The surface that the binder covers is mostly greasy, with one acidic spot. Nonpolar side chains from strands lie beside a short stretch of helix that offers an alanine and a tyrosine, while nearby loops add a glycine and a valine. A single glutamate supplies negative charge. The target is a DUF167 domain-containing protein, and the binder is a nanobody. Everything said here about structure and effect comes from computational prediction, judged at the binding interface, and none of it has been measured.

Target sequence: MSLDVLVKPGSKHPGLSEEDGMLVLRVRERAIEGAANEACIRALAAAYGVAPSAVALVRGARARRKHFAIRVREKTKGRS

Starting binder sequence: EVQLVESGGGLVQAGGSLRLSCVASGISISYDVLAWYRQPPGNERDWVATIVGGITLYADSVKGRFTVSRDNAKNTLYLQMNSLEPEDTATYYCWDRNYKIWGQGTLVTVSS

The predicted pose of the binder on its target:
């Protein structure tokens, strides 16, 4: 699955919020790349209950608007 | 084919409770970003609540009174509404942000 977030770096109050029909993700990290990207991955992984390795930054590595792909676990068949 | 269908609306007295359901068909909503909106009579559609993975977000006016949840096995989004007030009177809609589709709405009327 995938989603877009508007990232606001350098925040004292990290977390997800709904603003003007947009999903906003505030992170403590100040840069819009590097550490901020890692912080977003950790936050989205926690929100979906998946490992950080299941969250990939697809687009927007140097932008405030970032697009993530999240591998969710659908282990309901085949292995019973 | 692809649709969201709300149900559970009705007439309730102030202080009462209702649970709304939004059943999806033709798509899976298991991991989608889902929301509830409401449109009071003669007014614009207002945001109520959003669910993102395991995170729930609420408008200030409903915080502490409303709870959004999801049952993936039933492909259903819920809105539990407690301590209802006349100002909560509206048509309630579910919204799937990933597929950009609305349900048809369910009317909630709260009498004093």
């Amino acid at each position: 699955m995938s989603l877009d977030v508007l990232v606001k770096p350098g925040s004292k109050h990290p977390g997800l919020s709904e603003e003007d029909g947009m999903l906003v993700l505030r992170v403590r990290e100040r840069a819009i790349e590097g550490a901020a990207n890692e912080a977003c991955i950790r936050a989205l992984a926690a929100a979906y209950g998946v490992a950080p390795s299941a969250v990939a930054l697809v687009r927007g590595a140097r932008a405030r608007r970032k697009h993530f792909a999240i591998r969710v676990r659908e282990k309901t068949k085949g292995r019973s | 084919e692809v649709q969201l269908v709300e149900s559970g609306g009705g007439l309730v007295q102030a202080g009462g409770s209702l649970r709304l359901s939004c059943v999806a068909s033709g798509i899976s909503i298991s991991y989608d970003v889902l929301a509830w909106y409401r449109q009071p009579p003669g007014n614009e559609r207002d945001w109520v609540a959003t669910i993102v993975g395991g995170i729930t977000l609420y408008a200030d006016s409903v915080k502490g009174r409303f709870t959004v949840s999801r049952d993936n096995a039933k492909n259903t989004l819920y809105l539990q509404m407690n301590s209802l007030e006349p100002e909560d009177t509206a048509t309630y809609y579910c919204w799937d942000r990933n597929y950009k589709i609305w349900g048809q709405g369910t009317l909630v009327t709260v009498s004093s």

Residues are numbered sequentially along each chain, not by an antibody scheme. In the starting model, CDR2 covers much of the greasy patch. The binder's V52 meets the target's L23 and Y48, I55 meets L16 and A47, and L57 meets L16 and S17. The backbone of G54 hydrogen-bonds with that of A47. CDR1 contributes Y31, near M1, Y48 and V72, and V33, against L3. The acidic spot is E18, which the binder meets with a salt bridge from R97 in CDR3, a hydrogen bond from T50 in CDR2 and a contact from W47 in the framework. N98 in CDR3 hydrogen-bonds to the backbone of S2.

## Variant 1: position 52

What happens on changing V to Y at position 52, in the middle of CDR2?

The edit is strongly disfavored by the calculation, and the starting design stays the running best. V52 is a compact nonpolar residue resting against the target's L23 and Y48. With tyrosine there, the model no longer places the binder with confidence, so there are no new contacts to interpret. A plausible reason is size: an aromatic ring needs much more room than valine.

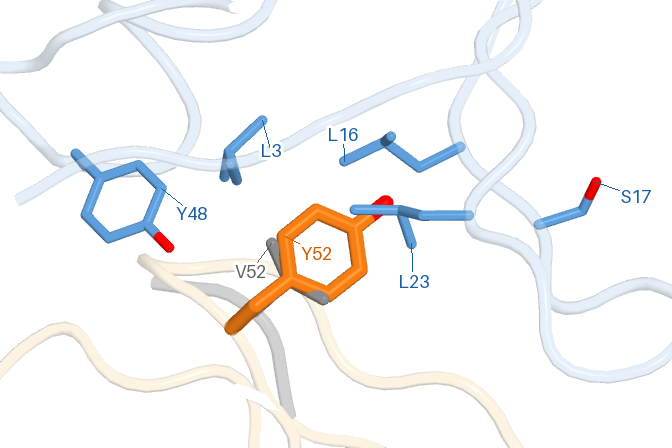
V to Y at position 52, with the old side chain gray, the new one orange and the target's L3, L16, S17, L23 and Y48 blue; the variant is laid onto the earlier design's pose. Only one of the repeated predictions is pictured each time, with dashes for its possible hydrogen bonds; the text follows the consensus of the predictions, so the two can differ.

## Variant 2: position 31

How much does the Y at position 31, in CDR1, matter if it is cut back to A?

The variant comes out level with the running best in the prediction, so the design is left unchanged. Y31 touches the target's M1, Y48 and V72, its backbone hydrogen-bonds to Y48, and its side chain hydrogen-bonds to the backbone of R73. A31 keeps only the contacts with M1 and V72. The lost hydrogen bonds may therefore add little to the predicted binding, though the contacts alone don't show what makes up for them.

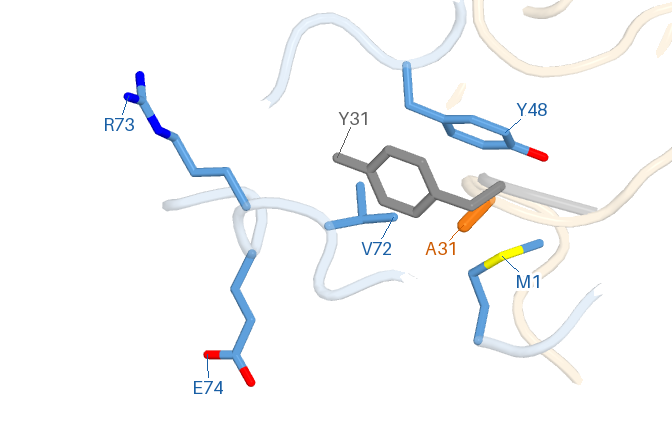
Y to A at position 31, with the target's M1, Y48, V72, R73 and E74 drawn.

## Variant 3: position 31

And if the same Y at position 31 is changed to W instead?

The modelled interface improves, and this variant becomes the running best. W31 rests against the target's Y48 and V72. It gives up the contact with M1 and both of tyrosine's hydrogen bonds, while the binder's V33 gains a contact with L23. The likely reason is tryptophan's broad aromatic surface, which suits a nonpolar and aromatic neighborhood.

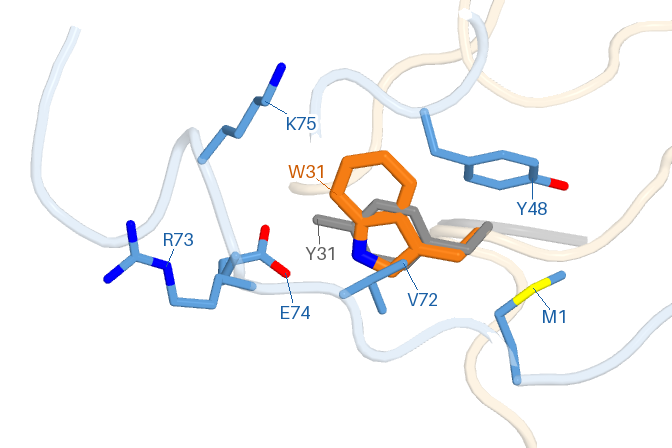
Y to W at position 31, with the target's M1, Y48, V72, R73, E74 and K75 drawn.

## Variant 4: positions 31 and 55

What if W goes back to Y at position 31 while I becomes V at position 55, in CDR2?

The calculation neither favors nor disfavors the pair to any real degree, and the running best stands. Y31 still touches the target's Y48 and V72 and regains its backbone hydrogen bond to Y48. V55 touches L16 as well as A47, where I55 had touched only A47. Against that, the binder's V33 loses L23. The gains and losses may roughly cancel, but with two edits made together, neither one's share can be read off.

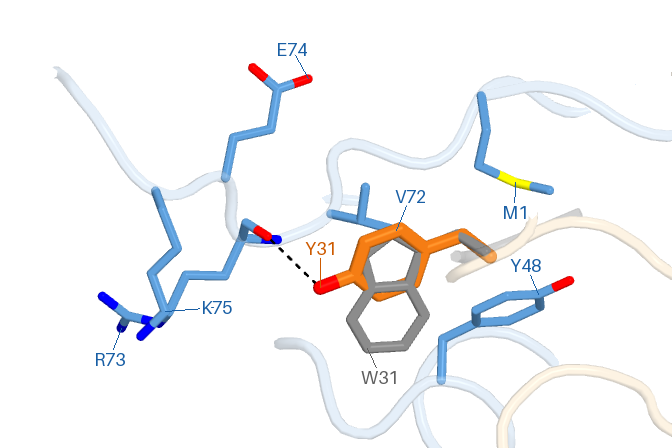
W to Y at position 31, with the target's M1, Y48, V72, R73, E74 and K75 drawn.

## Variant 5: position 54

Position 54, in CDR2, holds a G, which has no side chain. What does Y do there?

The edit is favored by the calculation and is carried forward into the running best. The backbone hydrogen bond between position 54 and the target's A47 survives, so nothing is given up at that point. The new tyrosine side chain adds contacts with Y48 and G49. The gain probably comes from this extra aromatic surface, laid over a part of the target that glycine had left uncovered.

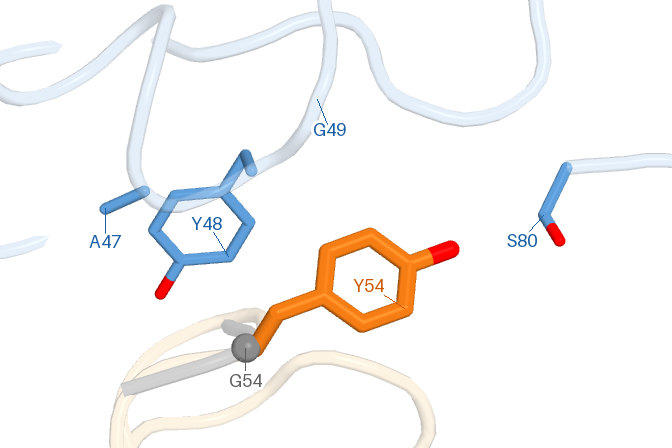
G to Y at position 54, with the target's A47, Y48, G49 and S80 drawn.

## Variant 6: positions 31 and 54

Suppose position 31 goes from W to Y and position 54 from Y to R. Does the pair help?

It comes out behind in the prediction, and the running best is kept. Y31 recovers both of its hydrogen bonds, from its backbone to the target's Y48 and from its side chain to the backbone of R73. R54 keeps the backbone bond with A47 and touches that residue, but the contacts with Y48 and G49 are gone. A charged, flexible arginine may suit this spot less well than an aromatic ring, although the edit at position 31 could be contributing too.

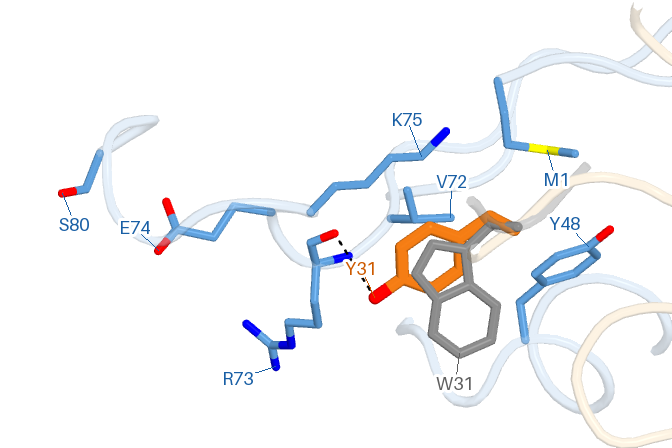
W to Y at position 31, with the target's M1, Y48, V72, R73, E74, K75 and S80 drawn.

## Variant 7: position 53

Next to position 54 sits another G. Can position 53, also in CDR2, take an L?

The modelled interface deteriorates badly, and the running best is unchanged. G53 lies close to the target's A47 and Y48 but makes only slight contact with them. With leucine in its place, the binder is no longer positioned confidently, so the contacts can't explain the fall. The simplest inference is that there is little room here for a side chain, even a nonpolar one.

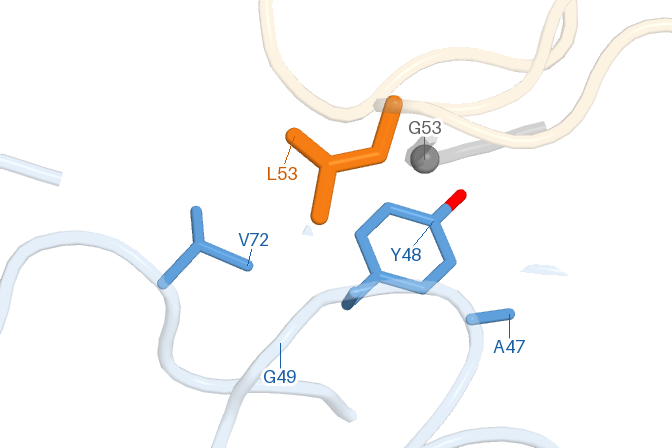
G to L at position 53, with the target's A47, Y48, G49 and V72 drawn; the variant is laid onto the earlier design's pose.

## Variant 8: position 57

Does it matter if L is trimmed to V at position 57, toward the end of CDR2?

It does: the edit is disfavored by the calculation, and the running best holds. L57 sits against the target's L16 and S17, and the shorter V57 only grazes them. Two polar contacts appear elsewhere, as the binder's Y37 hydrogen-bonds to E18 and R97 to the backbone of G21, but they don't make up the difference in the prediction. The loss of nonpolar reach toward L16 is the likely cause.

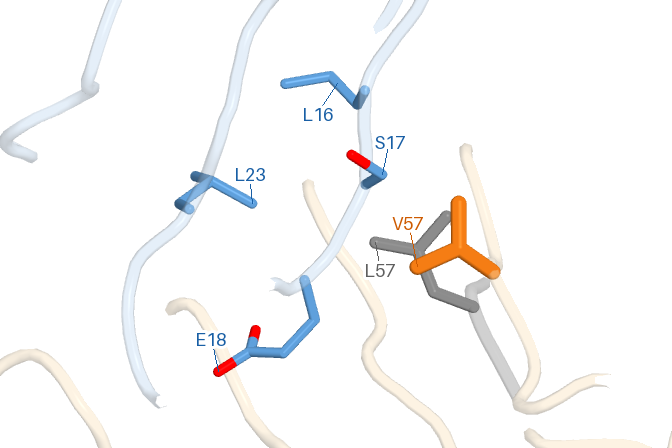
L to V at position 57, with the target's L16, S17, E18 and L23 drawn.

## Variant 9: positions 30 and 99

What comes of changing S to A at position 30, in CDR1, together with Y to A at position 99, in CDR3?

The pair comes out ahead in the prediction and is adopted as the running best. Neither S30 nor Y99 has a steady contact with the target, and neither do the alanines that replace them. The contacts therefore don't explain the gain, and nothing here shows whether one edit or both are responsible.

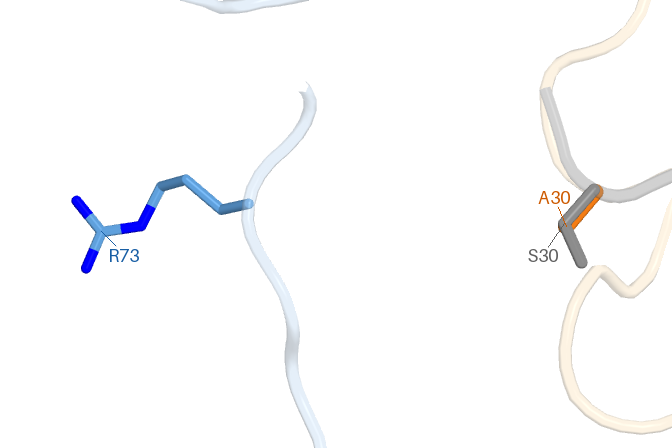
S to A at position 30, with the target's R73 drawn.

## Variant 10: positions 54 and 55

Can the neighbors in CDR2 be swapped together, Y to L at position 54 and I to V at position 55?

The prediction puts this variant about even with the running best, which is retained. L54 keeps the backbone hydrogen bond with the target's A47 and touches A47 and Y48, though it no longer reaches G49. V55 touches L16 and A47, just as I55 did. Away from the edits, the binder's V33 loses L3. Both replacements stay nonpolar, which may be why so little changes.

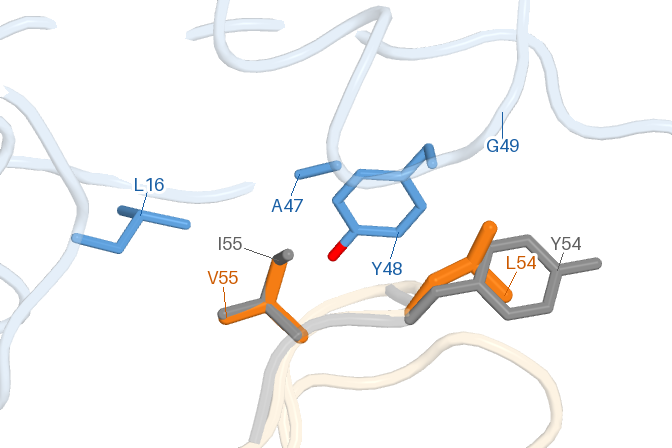
Y to L at position 54 and I to V at position 55, with the target's L16, A47, Y48 and G49 drawn.

## Variant 11: positions 52 and 97

What if V becomes F at position 52, in CDR2, and R becomes G at position 97, in CDR3?

The calculation strongly disfavors the pair, so the running best remains. V52 touches the target's L16, L23 and Y48, and R97 forms a salt bridge with E18. In the variant, neither F52 nor G97 is placed with confidence. Phenylalanine is bulky, and glycine has no charge to offer E18. Either change could do harm, and this result doesn't separate them.

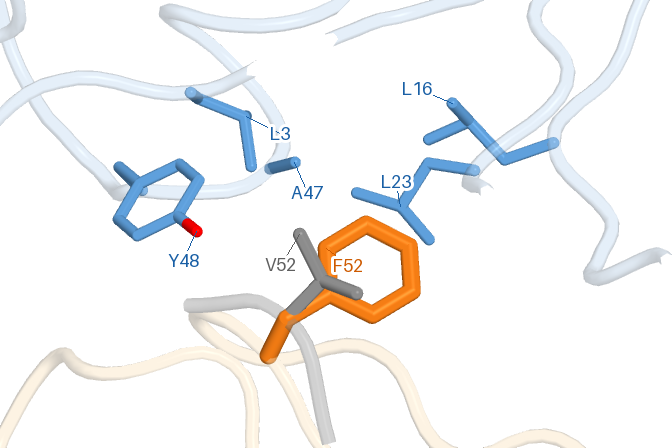
V to F at position 52, with the target's L3, L16, L23, A47 and Y48 drawn.

## Variant 12: positions 31 and 98

Here W returns to Y at position 31, and N lengthens to Q at position 98, in CDR3. How does the pair fare?

It falls far behind in the prediction, and the running best is kept. Y31 still touches the target's Y48 and V72 and adds a backbone hydrogen bond to Y48. Q98 keeps the side-chain hydrogen bond to the backbone of S2. The one listed loss is the binder's V33 letting go of L3. That seems too small to account for so large a drop, so the cause stays open.

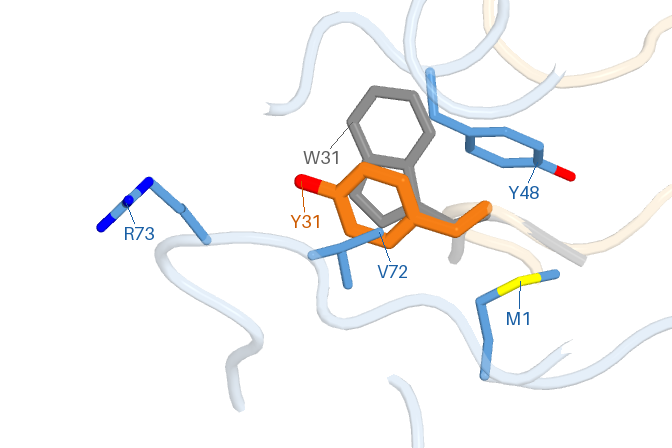
W to Y at position 31, with the target's M1, Y48, V72 and R73 drawn.

## Variant 13: positions 57 and 97

What follows from L to S at position 57, in CDR2, and R to Y at position 97, in CDR3?

The modelled interface deteriorates sharply, and the running best stands. The binder settles in a different pose. S57 makes only slight contact, now with the target's M1, L3 and Y48, instead of sitting against L16 and S17. Y97 touches A46 and A47, and the salt bridge to E18 is gone. The variant removes a greasy side chain and a positive charge at once, so the blame can't be divided.

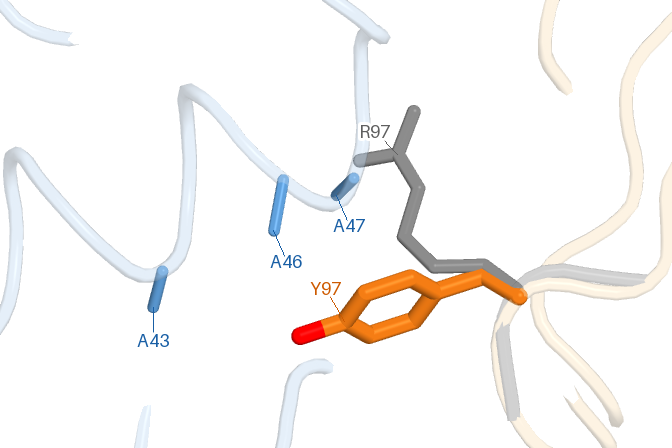
R to Y at position 97, with the target's A43, A46 and A47 drawn; the old binder is laid onto the new pose.

## Variant 14: position 50

T at position 50, in CDR2, is changed to R. Does a second positive charge help?

No: the edit is strongly disfavored by the calculation, and the running best doesn't change. T50 hydrogen-bonds to the target's E18. R50 forms a salt bridge with E18 instead, but the one from R97 disappears. The new charge appears to replace the old one rather than add to it, perhaps because two bulky, like-charged arginines compete for a single glutamate.

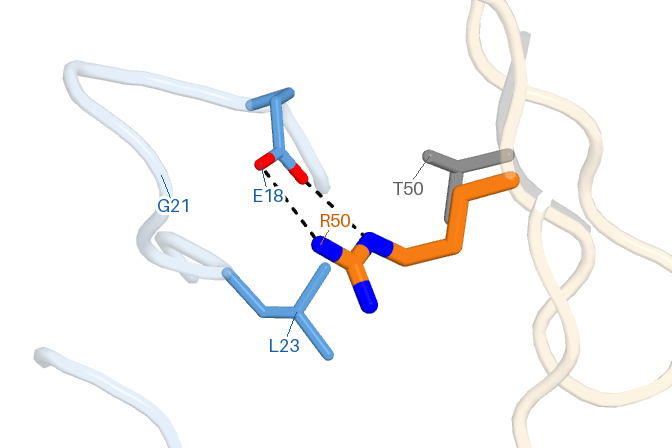
T to R at position 50, with the target's E18, G21 and L23 drawn.

## Variant 15: position 53

Might G at position 53, in CDR2, accept the aromatic residue Y?

The variant comes out far behind in the prediction, and the running best is untouched. As with leucine at this position, the model can't place the binder confidently, so no contacts are available to explain the result. G53 lies close to the target's A47 and Y48, and the bulk of a side chain is again the likeliest problem.

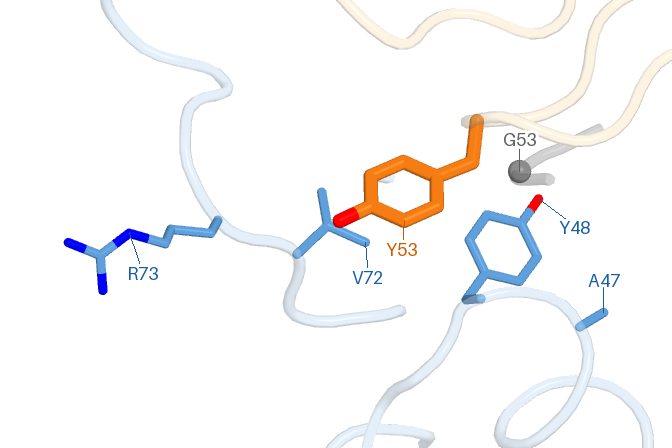
G to Y at position 53, with the target's A47, Y48, V72 and R73 drawn.

## Variant 16: positions 52 and 97

Finally, what do V to P at position 52, in CDR2, and R to S at position 97, in CDR3, do together?

They are strongly disfavored by the calculation, and the running best is kept. The pose shifts. P52 holds on to the target's L23 but loses L16 and Y48, while S97 touches A47 and no longer pairs with E18. The disturbance spreads, with W31 losing Y48 and both I55 and L57 losing L16. Serine can't replace arginine's charge, but proline may be just as much to blame.

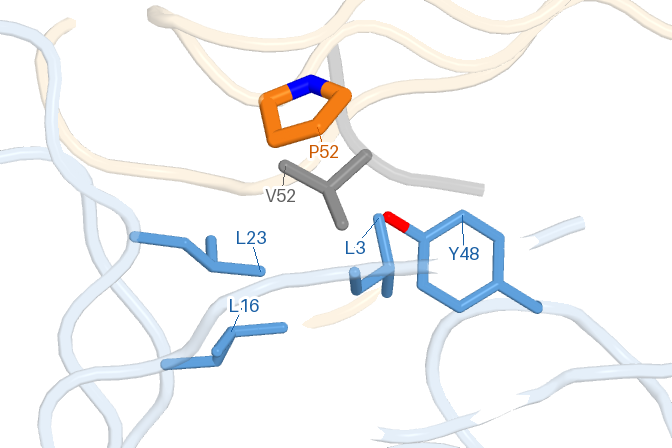
V to P at position 52, with the target's L3, L16, L23 and Y48 drawn.

## What this target wants

The overall best is the variant that brought in alanine at positions 30 and 99, on top of W31 and Y54. Its modelled interface is confident and predicted to be far better than that of the starting design.

Final binder sequence: EVQLVESGGGLVQAGGSLRLSCVASGISIAWDVLAWYRQPPGNERDWVATIVGYITLYADSVKGRFTVSRDNAKNTLYLQMNSLEPEDTATYYCWDRNAKIWGQGTLVTVSS

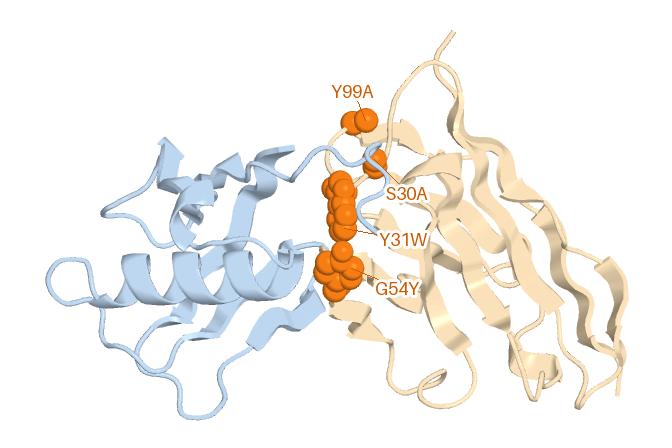
The whole final complex, with the target pale blue, the binder pale orange and the side chains that differ from the start shown as orange spheres.

The predictions favor a binder that covers the greasy patch with well-sized nonpolar and aromatic side chains and meets E18 with one well-placed positive charge.

At position 31, W beside the target's Y48 and V72 is favored over Y, and Y does no better than A. At position 54, Y is favored over G. L seems tolerable there, though it was tried only alongside V55, and R came out behind in a pair.

Position 57 favors the reach of L toward L16, since V alone is worse. Position 52 favors compact V: Y alone is far worse, and F and P each failed in company with a change at position 97. At position 55, I and V look similar, though V was never tried alone.

Position 53 favors G, as both L and Y are strongly disfavored. For E18, the predictions favor keeping T50 and R97 together. R at position 50 costs the existing salt bridge, and every variant without R97 fared far worse, though always with a second edit. N98 is best left alone, with the doubt that Q was tried only alongside Y31.

The things to avoid, then, are bulk at positions 52 and 53, a shortened side chain at position 57 and a second arginine crowding E18.